The starting design was an 83-residue minibinder that rested two helices against NrdR, a transcriptional repressor from Thermosipho melanesiensis. Nothing here was measured: every structure and outcome is a computed prediction.

Target sequence: MRCPYCGYEETRVLDSRVDSSGMTVRRRRECVKCKGRFTTYERYEFGPVFVVKKDGKREKFDRAKILNGVMKACEKTNVTLEEIEKLVDDVVNDVQKSGNLEILTLEIGKLVMEKLKKLNGVAYVRFASVYKDFREIDQFLEVVEELKKEK

Starting binder: EEEIRVTLKPVGGRYRYTIEVKINESLRRILSIIDDDQTILAIILRMAVRQGLVDKEVMMDYDSFDMYFKNGKLYLEVYMRIQ

Computed backbone of the complex, before any changes:
């Protein structure tokens, strides 16, 4: 694999780890020329999945958008980057394993919220408030009551 | 509808956002369920940001906060370091 820093054609694998599902391989790599280190991920590639928004518009399913949303929800919490990546990979795998070519934005948000609720209550509340566009305290009661049920 | 007031004051090398919230029935019920101050802060800051009263950076970069009750209202004092 070509080095992303200097462009040299040869890099070597220092370490490989498979996630708990067995579906993602994380590799730490080093350029043999410049000694720069970088990380690569190997995942299954399925056919493209499209996200259908409320207005009926379609866009390609994008892991990076889910990751960014979860990272923002987890800021100033004790949630680790490893936990965030795991959650996001689980969501992506659930979407791709369904075999569906399309998924509603609402269904993706529900998958994320189900996993965040078990991971961190602060992150869950933050994500739910953005996902459901809460503006008033009255709208938070359902979310807060769901946290109570998990305890 | 929700009465949130925010004032900003420099304090000892930091900015202090004082967030004052009127306690309505819904907030009272949330407070009875949630005993984690950081969760209460997340709810209130999100509302304040949505209403344009504070910037998103306060939610992400605050240094520390205090929570207390006074005169039937909820107060959150959120400290931001001056860059």
């Amino acid at each position: 694999m070509r080095c992303p820093y200097c462009g040299y054609e040869e890099t070597r694998v220092l370490d490989s780890r498979v996630d708990s599902s067995g579906m993602t391989v994380r590799r730490r790599r080093e350029c043999v020329k410049c000694k720069g280190r970088f990380t690569t991920y190997e995942r299954y590639e399925f056919g493209p999945v499209f996200v259908v928004k409320k207005d009926g518009k379609r866009e390609k399913f994008d892991r990076a958008k889910i990751l960014n949303g979860v990272m923002k929800a987890c800021e100033k919490t004790n949630v680790t980057l490893e936990e965030i990546e795991k959650l996001v990979d689980d969501v992506v795998n659930d979407v791709q394993k369904s075999g569906n070519l399309e998924i509603l934005t609402l269904e993706i948000g529900k998958l994320v919220m189900e996993k965040l609720k078990k991971l961190n209550g602060v992150a869950y509340v933050r994500f739910a408030s953005v996902y459901k566009d809460f503006r008033e305290i009255d709208q938070f009661l359902e979310v807060v009551e769901e946290l109570k049920k998990e305890k | 509808e929700e009465e949130i007031r925010v004032t900003l004051k420099p304090v000892g090398g930091r900015y202090r956002y004082t967030i004052e919230v009127k306690i309505n029935e819904s907030l009272r019920r949330i407070l009875s369920i949630i005993d984690d101050d950081q969760t209460i802060l997340a709810i209130i800051l999100r509302m304040a940001v949505r209403q344009g009263l504070v910037d998103k950076e306060v939610m992400m970069d605050y240094d520390s906060f205090d929570m207390y009750f006074k005169n039937g209202k909820l107060y959150l004092e959120v400290y931001m370091r001056i860059q």

Ile30 on the binder's first helix and Ile43 and Met47 on its second covered a greasy target patch that included Ile137, Phe140 and Leu141. Nearby, binder Arg29 and Arg50 formed salt bridges with target Glu145 and Asp133, respectively. Every swap below was in the binder, and each variant was built on the best design so far and compared with it.

According to the prediction, p.Arg46Phe + p.Arg50Ala bound about as well as the start. On the second helix, Phe46 kept target Ser129 and Phe140 and added Val130 and Phe134, while Ala50 gave up the bridge to Asp133. A gain may have offset a loss, but the pair did not separate them.

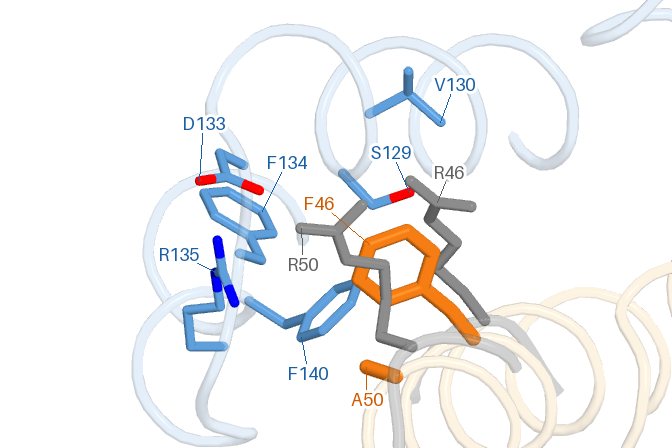
The p.Arg46Phe + p.Arg50Ala swaps, with old side chains gray, new ones orange and target residues, including Asp133, Phe134 and Phe140, blue. Only one of the repeated predictions is pictured each time, with dashes for its possible hydrogen bonds; some don't hold up in repeat predictions, and the text doesn't count them.

Think of p.Glu2Lys + p.Ala42Ile as neutral for predicted binding. In the binder's opening loop, Lys2 lost the glutamate's contacts with target Glu136 and Ile137, despite a charge that could attract Glu136. On the second helix, Ile42 reached target Arg126, where alanine had made no lasting contact.

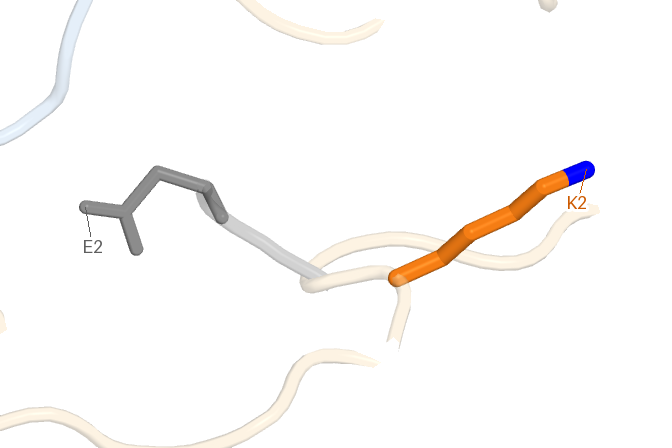
The p.Glu2Lys swap, with the old binder overlaid on the new pose and no target residue near enough to draw.

With p.Arg29Trp + p.Arg46Asn, the modelled hold became far looser. No reliable placement on the target emerged. The arginines had met target Leu141 and Glu145 from the first helix and Ser129 and Phe140 from the second, so either loss could have mattered.

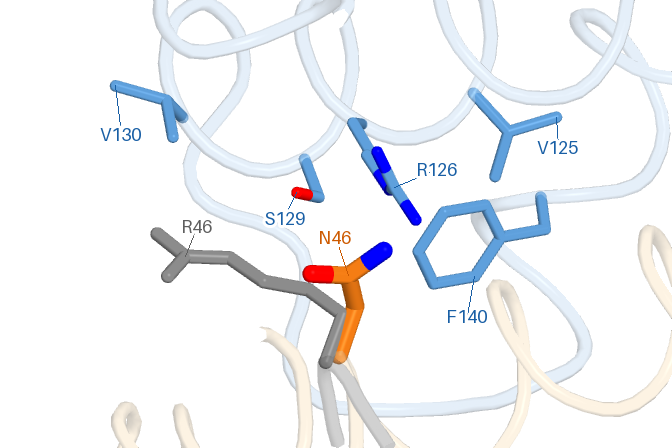
The p.Arg46Asn swap beside target Ser129, Val130 and Phe140.

The p.Arg29Leu variant was predicted to bind far worse than the start, and its position was uncertain. Leucine could in principle pack against target Leu141, but it cannot pair with Glu145, suggesting that arginine's charge or reach mattered.

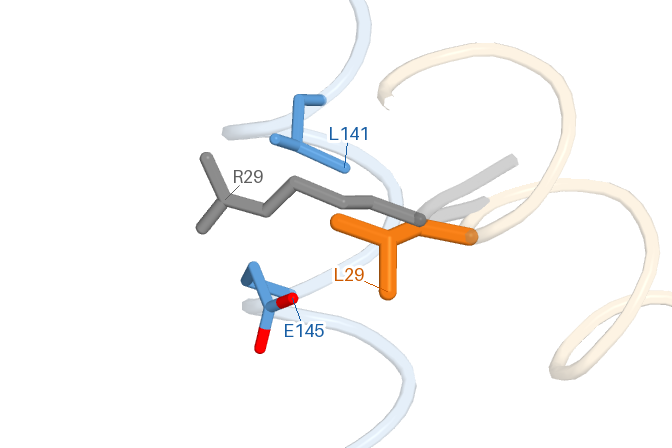
The p.Arg29Leu swap with target Leu141 and Glu145.

Count p.Ile33Arg as a large downgrade to computed binding. This first-helix isoleucine had rested on target Val144 and Lys148, and the variant found no convincing fit. A positive charge was probably unwelcome between a hydrophobic side chain and a lysine.

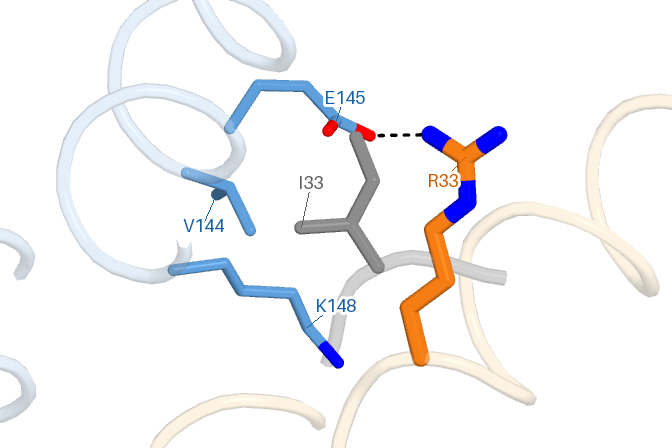
The p.Ile33Arg swap with target Val144, Glu145 and Lys148.

The p.Glu1Met + p.Asp61Asn pair tightened the predicted hold, and both swaps were carried forward. Neither original residue had a steady partner. Now Met1, at the chain's tip, grazed target Glu136, and Asn61, on the third helix, brushed target Lys76, while binder Ser26 lost its hydrogen bond to target Asp138. These contacts explain little, though shedding two negative charges might suit this partly acidic site.

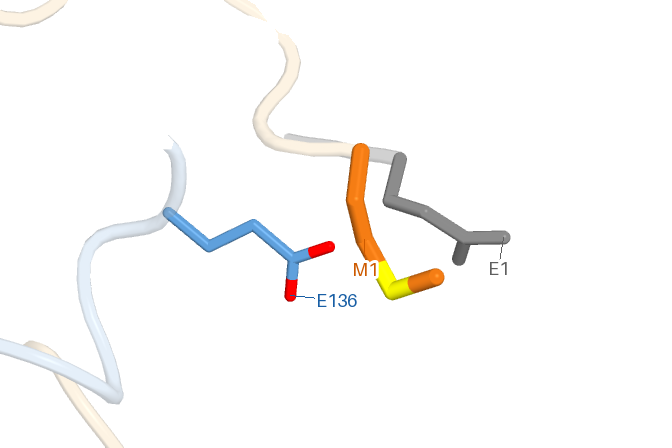
The p.Glu1Met swap beside target Glu136.

By the prediction, p.Asp35Ala bound far worse than the best design so far. The complex could not be modelled with confidence, although this loop aspartate had only skimmed target Lys151. So faint a contact does not explain the drop; perhaps the aspartate helped shape the binder's loop.

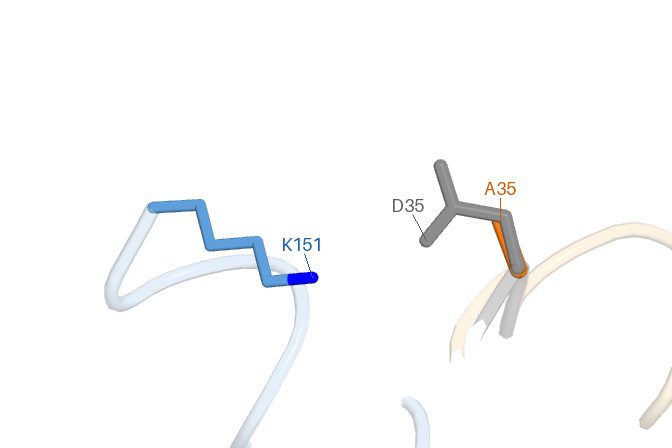
The p.Asp35Ala variant overlaid on the earlier pose, near target Lys151.

Think of p.Arg46Tyr as an upgrade to predicted binding, and one that was kept. Arg46 had by now been packing against target Ser129, Val130 and Phe140, hydrogen bonding to the Ser129 backbone and pairing with Asp133. Tyrosine gave up that salt bridge, kept the rest, and added both packing and a backbone hydrogen bond at target Phe134.

A ring with a polar tip seems to suit this mix of greasy side chains and accessible backbone. Phenylalanine had made similar packing without the hydrogen bonds, though its accompanying swap clouds the comparison.

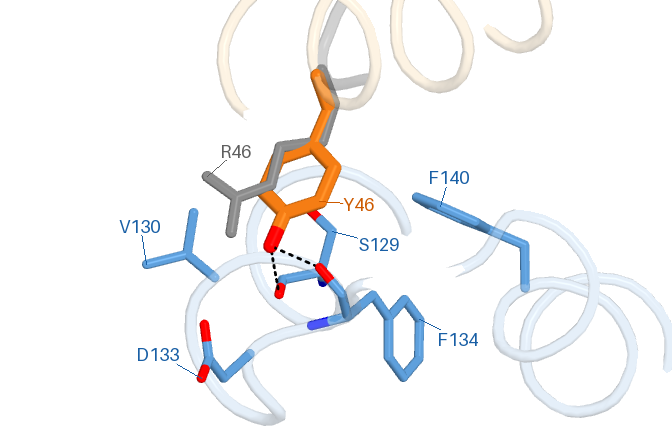
The p.Arg46Tyr swap among target Ser129, Val130, Asp133, Phe134 and Phe140.

After p.Ser26Asp, the computed grip was far weaker. The small first-helix serine had sat against target Asp138, and the variant had no dependable docking position. Repulsion between two neighbouring carboxylates is a plausible cause.

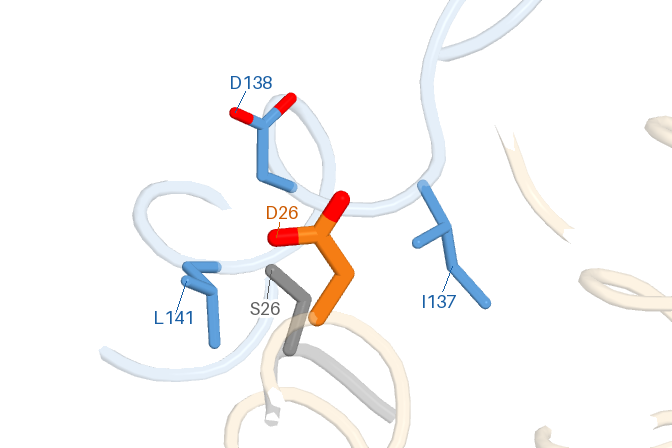
The p.Ser26Asp variant on the earlier pose, with target Ile137, Asp138 and Leu141.

The p.Ser26Arg variant was predicted to bind far worse. Arginine could have complemented target Asp138, yet no trustworthy arrangement emerged. With both charges faring badly, the likelier lesson is that this spot needed something small and neutral.

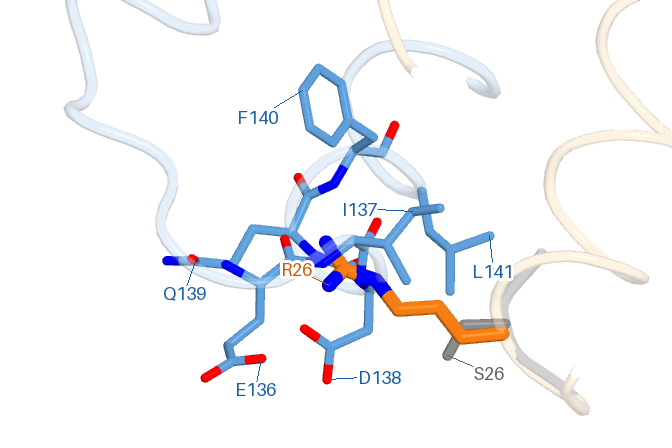
The p.Ser26Arg variant on the earlier pose, beside target Glu136 through Leu141.

The p.Met47Arg swap amounted to a steep downgrade in modelled binding. From the second helix, methionine had lain against target Arg135, Glu136 and Phe140; with arginine, the binder's placement was unresolved. Pushing a positive charge into that packing, close to Arg135, was probably costly.

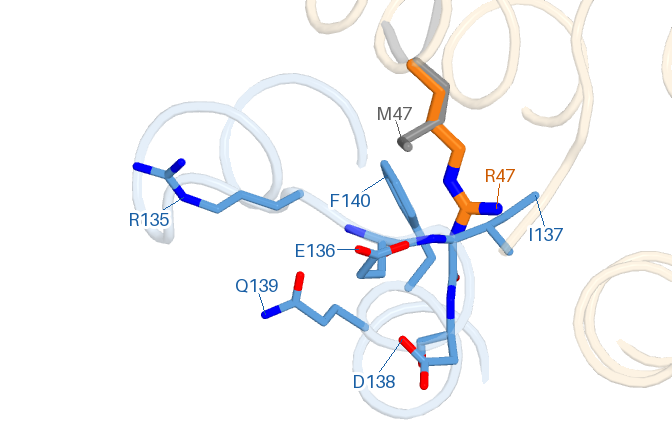
The p.Met47Arg variant on the earlier pose, beside target Arg135 through Phe140.

Making p.Leu27Phe loosened the predicted hold. Both versions of this first-helix residue touched target Ile137, so the contacts leave the loss unexplained. The larger ring may simply have fitted less comfortably.

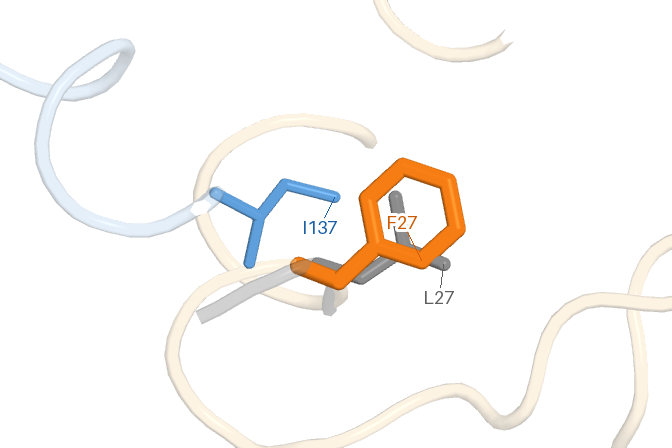
The p.Leu27Phe swap beside target Ile137.

According to the prediction, p.Ile30Leu bound worse. Leucine kept the isoleucine's partners, target Ile137 and Leu141, and added Phe140 and Val144. Elsewhere, though, binder Ile33 lost target Lys148 and binder Ile43 lost target Ile137. Moving the side chain's branch may have shifted the helices' seating, a reminder that extra local contact need not improve an interface.

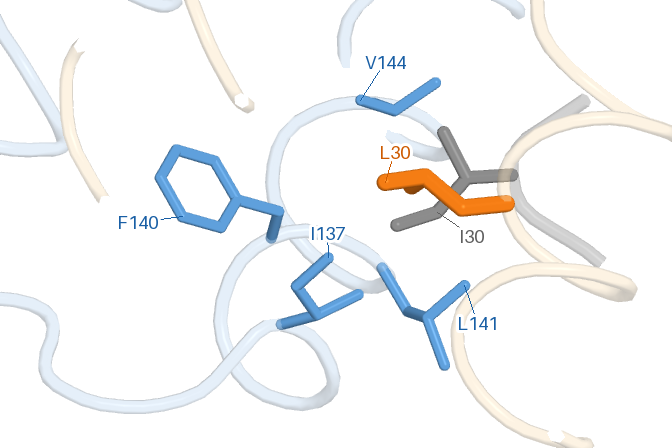
The p.Ile30Leu swap with target Ile137, Phe140, Leu141 and Val144.

Regard p.Arg29Asp as a major downgrade to expected binding. The variant could not be placed reliably. Arg29 had still packed against target Leu141, although its bridge to Glu145 was no longer evident. Since leucine also did badly here, as did tryptophan within a pair, a long, positive side chain seems best suited to this acidic neighbourhood.

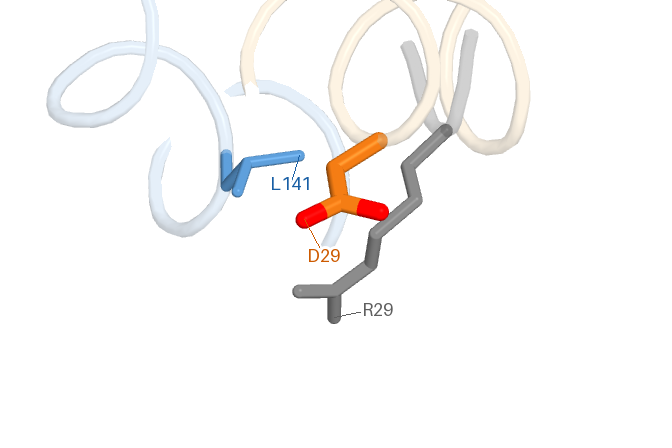
The p.Arg29Asp variant on the earlier pose, beside target Leu141.

With p.Ile44Phe, the modelled hold was far looser. On the second helix, phenylalanine pressed against target Ile137, which isoleucine had hardly reached, while binder Ile43 lost its contact with that residue. This exchange seems too small to explain the drop, and the ring may have crowded the binder's own core.

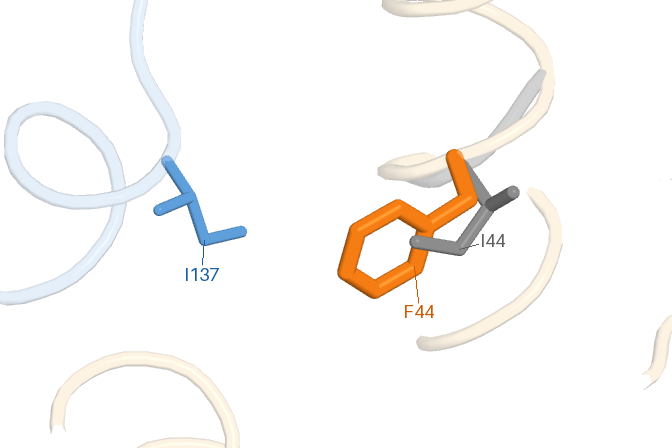
The p.Ile44Phe swap beside target Ile137.

The p.Glu2Leu variant was predicted to bind better and became the best design so far. Glutamate had packed against target Glu136 and Ile137 and hydrogen bonded to the latter's backbone, at the price of bringing two negative charges together. Leucine kept only the Ile137 packing, and binder Met47 regained that partner as Leu27 and Ile43 lost it. Removing repulsion while keeping a greasy contact probably helped; the earlier lysine had removed the acid but lost the contact.

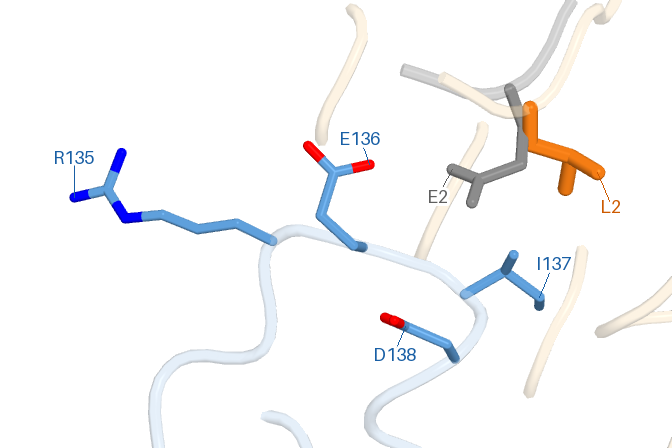
The p.Glu2Leu swap with target Arg135, Glu136, Ile137 and Asp138.

Think of p.Ser26Asp + p.Ile34Val as a large downgrade to predicted binding. No clear binding arrangement emerged. Valine shortened a loop residue that had touched target Val144, but aspartate beside target Asp138 had already been very damaging alone, so valine's share is unknown.

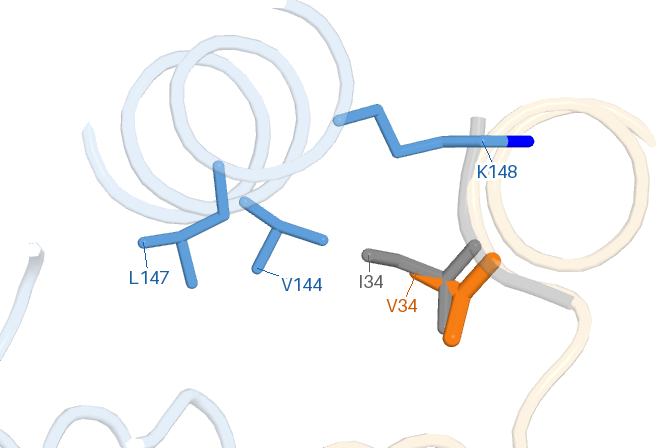
The p.Ile34Val swap with target Val144, Leu147 and Lys148.

The p.Arg50Glu swap left the computed grip far weaker and the binder's position in doubt. Arginine had paired with target Asp133 and packed against Arg135 despite their shared charge. Glutamate might have suited Arg135, but it probably turned the attraction to Asp133 into repulsion. Alanine had been tolerated here within a pair, so adding an acid may be worse than merely losing the bridge.

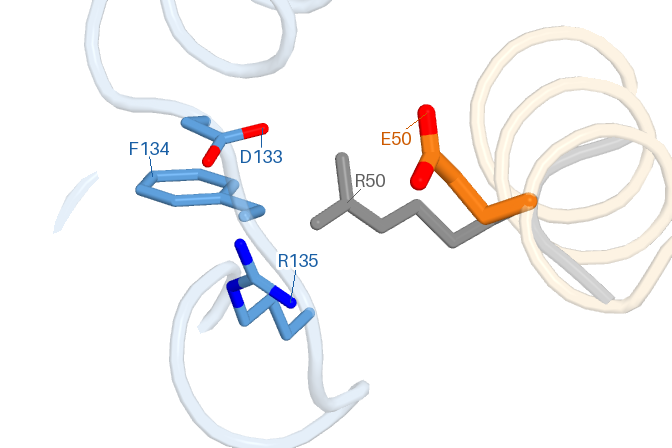
The p.Arg50Glu variant on the earlier pose, with target Asp133, Phe134 and Arg135.

In the prediction, p.Thr39Met bound about as well as the best design so far, and it was not kept. On the second helix, methionine retained threonine's contact with target Val125 and also reached Gly121, Val122 and Leu147. Why that wider packing brought no clear benefit is not evident from the contacts.

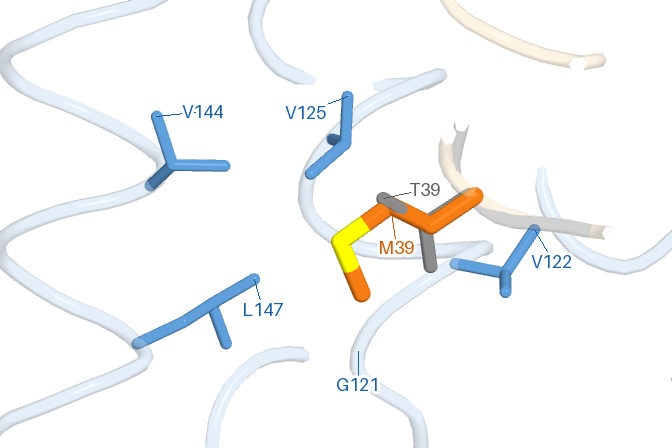
The p.Thr39Met swap with target Gly121, Val122, Val125 and Leu147.

The best design overall carried p.Glu1Met + p.Glu2Leu + p.Arg46Tyr + p.Asp61Asn. It was predicted to bind far better than the start, with a confidently modelled interface.

Final binder: MLEIRVTLKPVGGRYRYTIEVKINESLRRILSIIDDDQTILAIILYMAVRQGLVDKEVMMNYDSFDMYFKNGKLYLEVYMRIQ

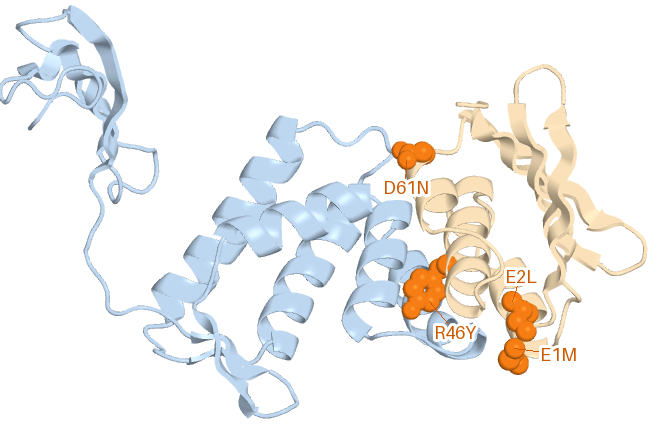
The whole final complex, with the target pale blue, the binder pale orange and side chains that differ from the start as orange spheres.

For this target, the predictions favor closely fitted hydrophobic side chains over its Ile137, Phe140, Leu141 and Val144, supplied here by binder Leu2, Ile30, Ile33, Ile34, Ile43 and Met47. At binder position 46 they favor tyrosine, which can both pack and hydrogen bond to the target backbone. Around that patch they prefer arginine at binder positions 29 and 50, a small neutral serine at 26, and the loop aspartate at 35. Binder Met1 and Asn61 are supported only as a pair.

The predictions argue against acids at binder positions 2, 26, 29 and 50, all near acidic target residues, and against arginine at 26, 33 or 47. Even among hydrophobic residues they favor the existing shapes: leucine over phenylalanine at 27, isoleucine over leucine at 30, and isoleucine over phenylalanine at 44.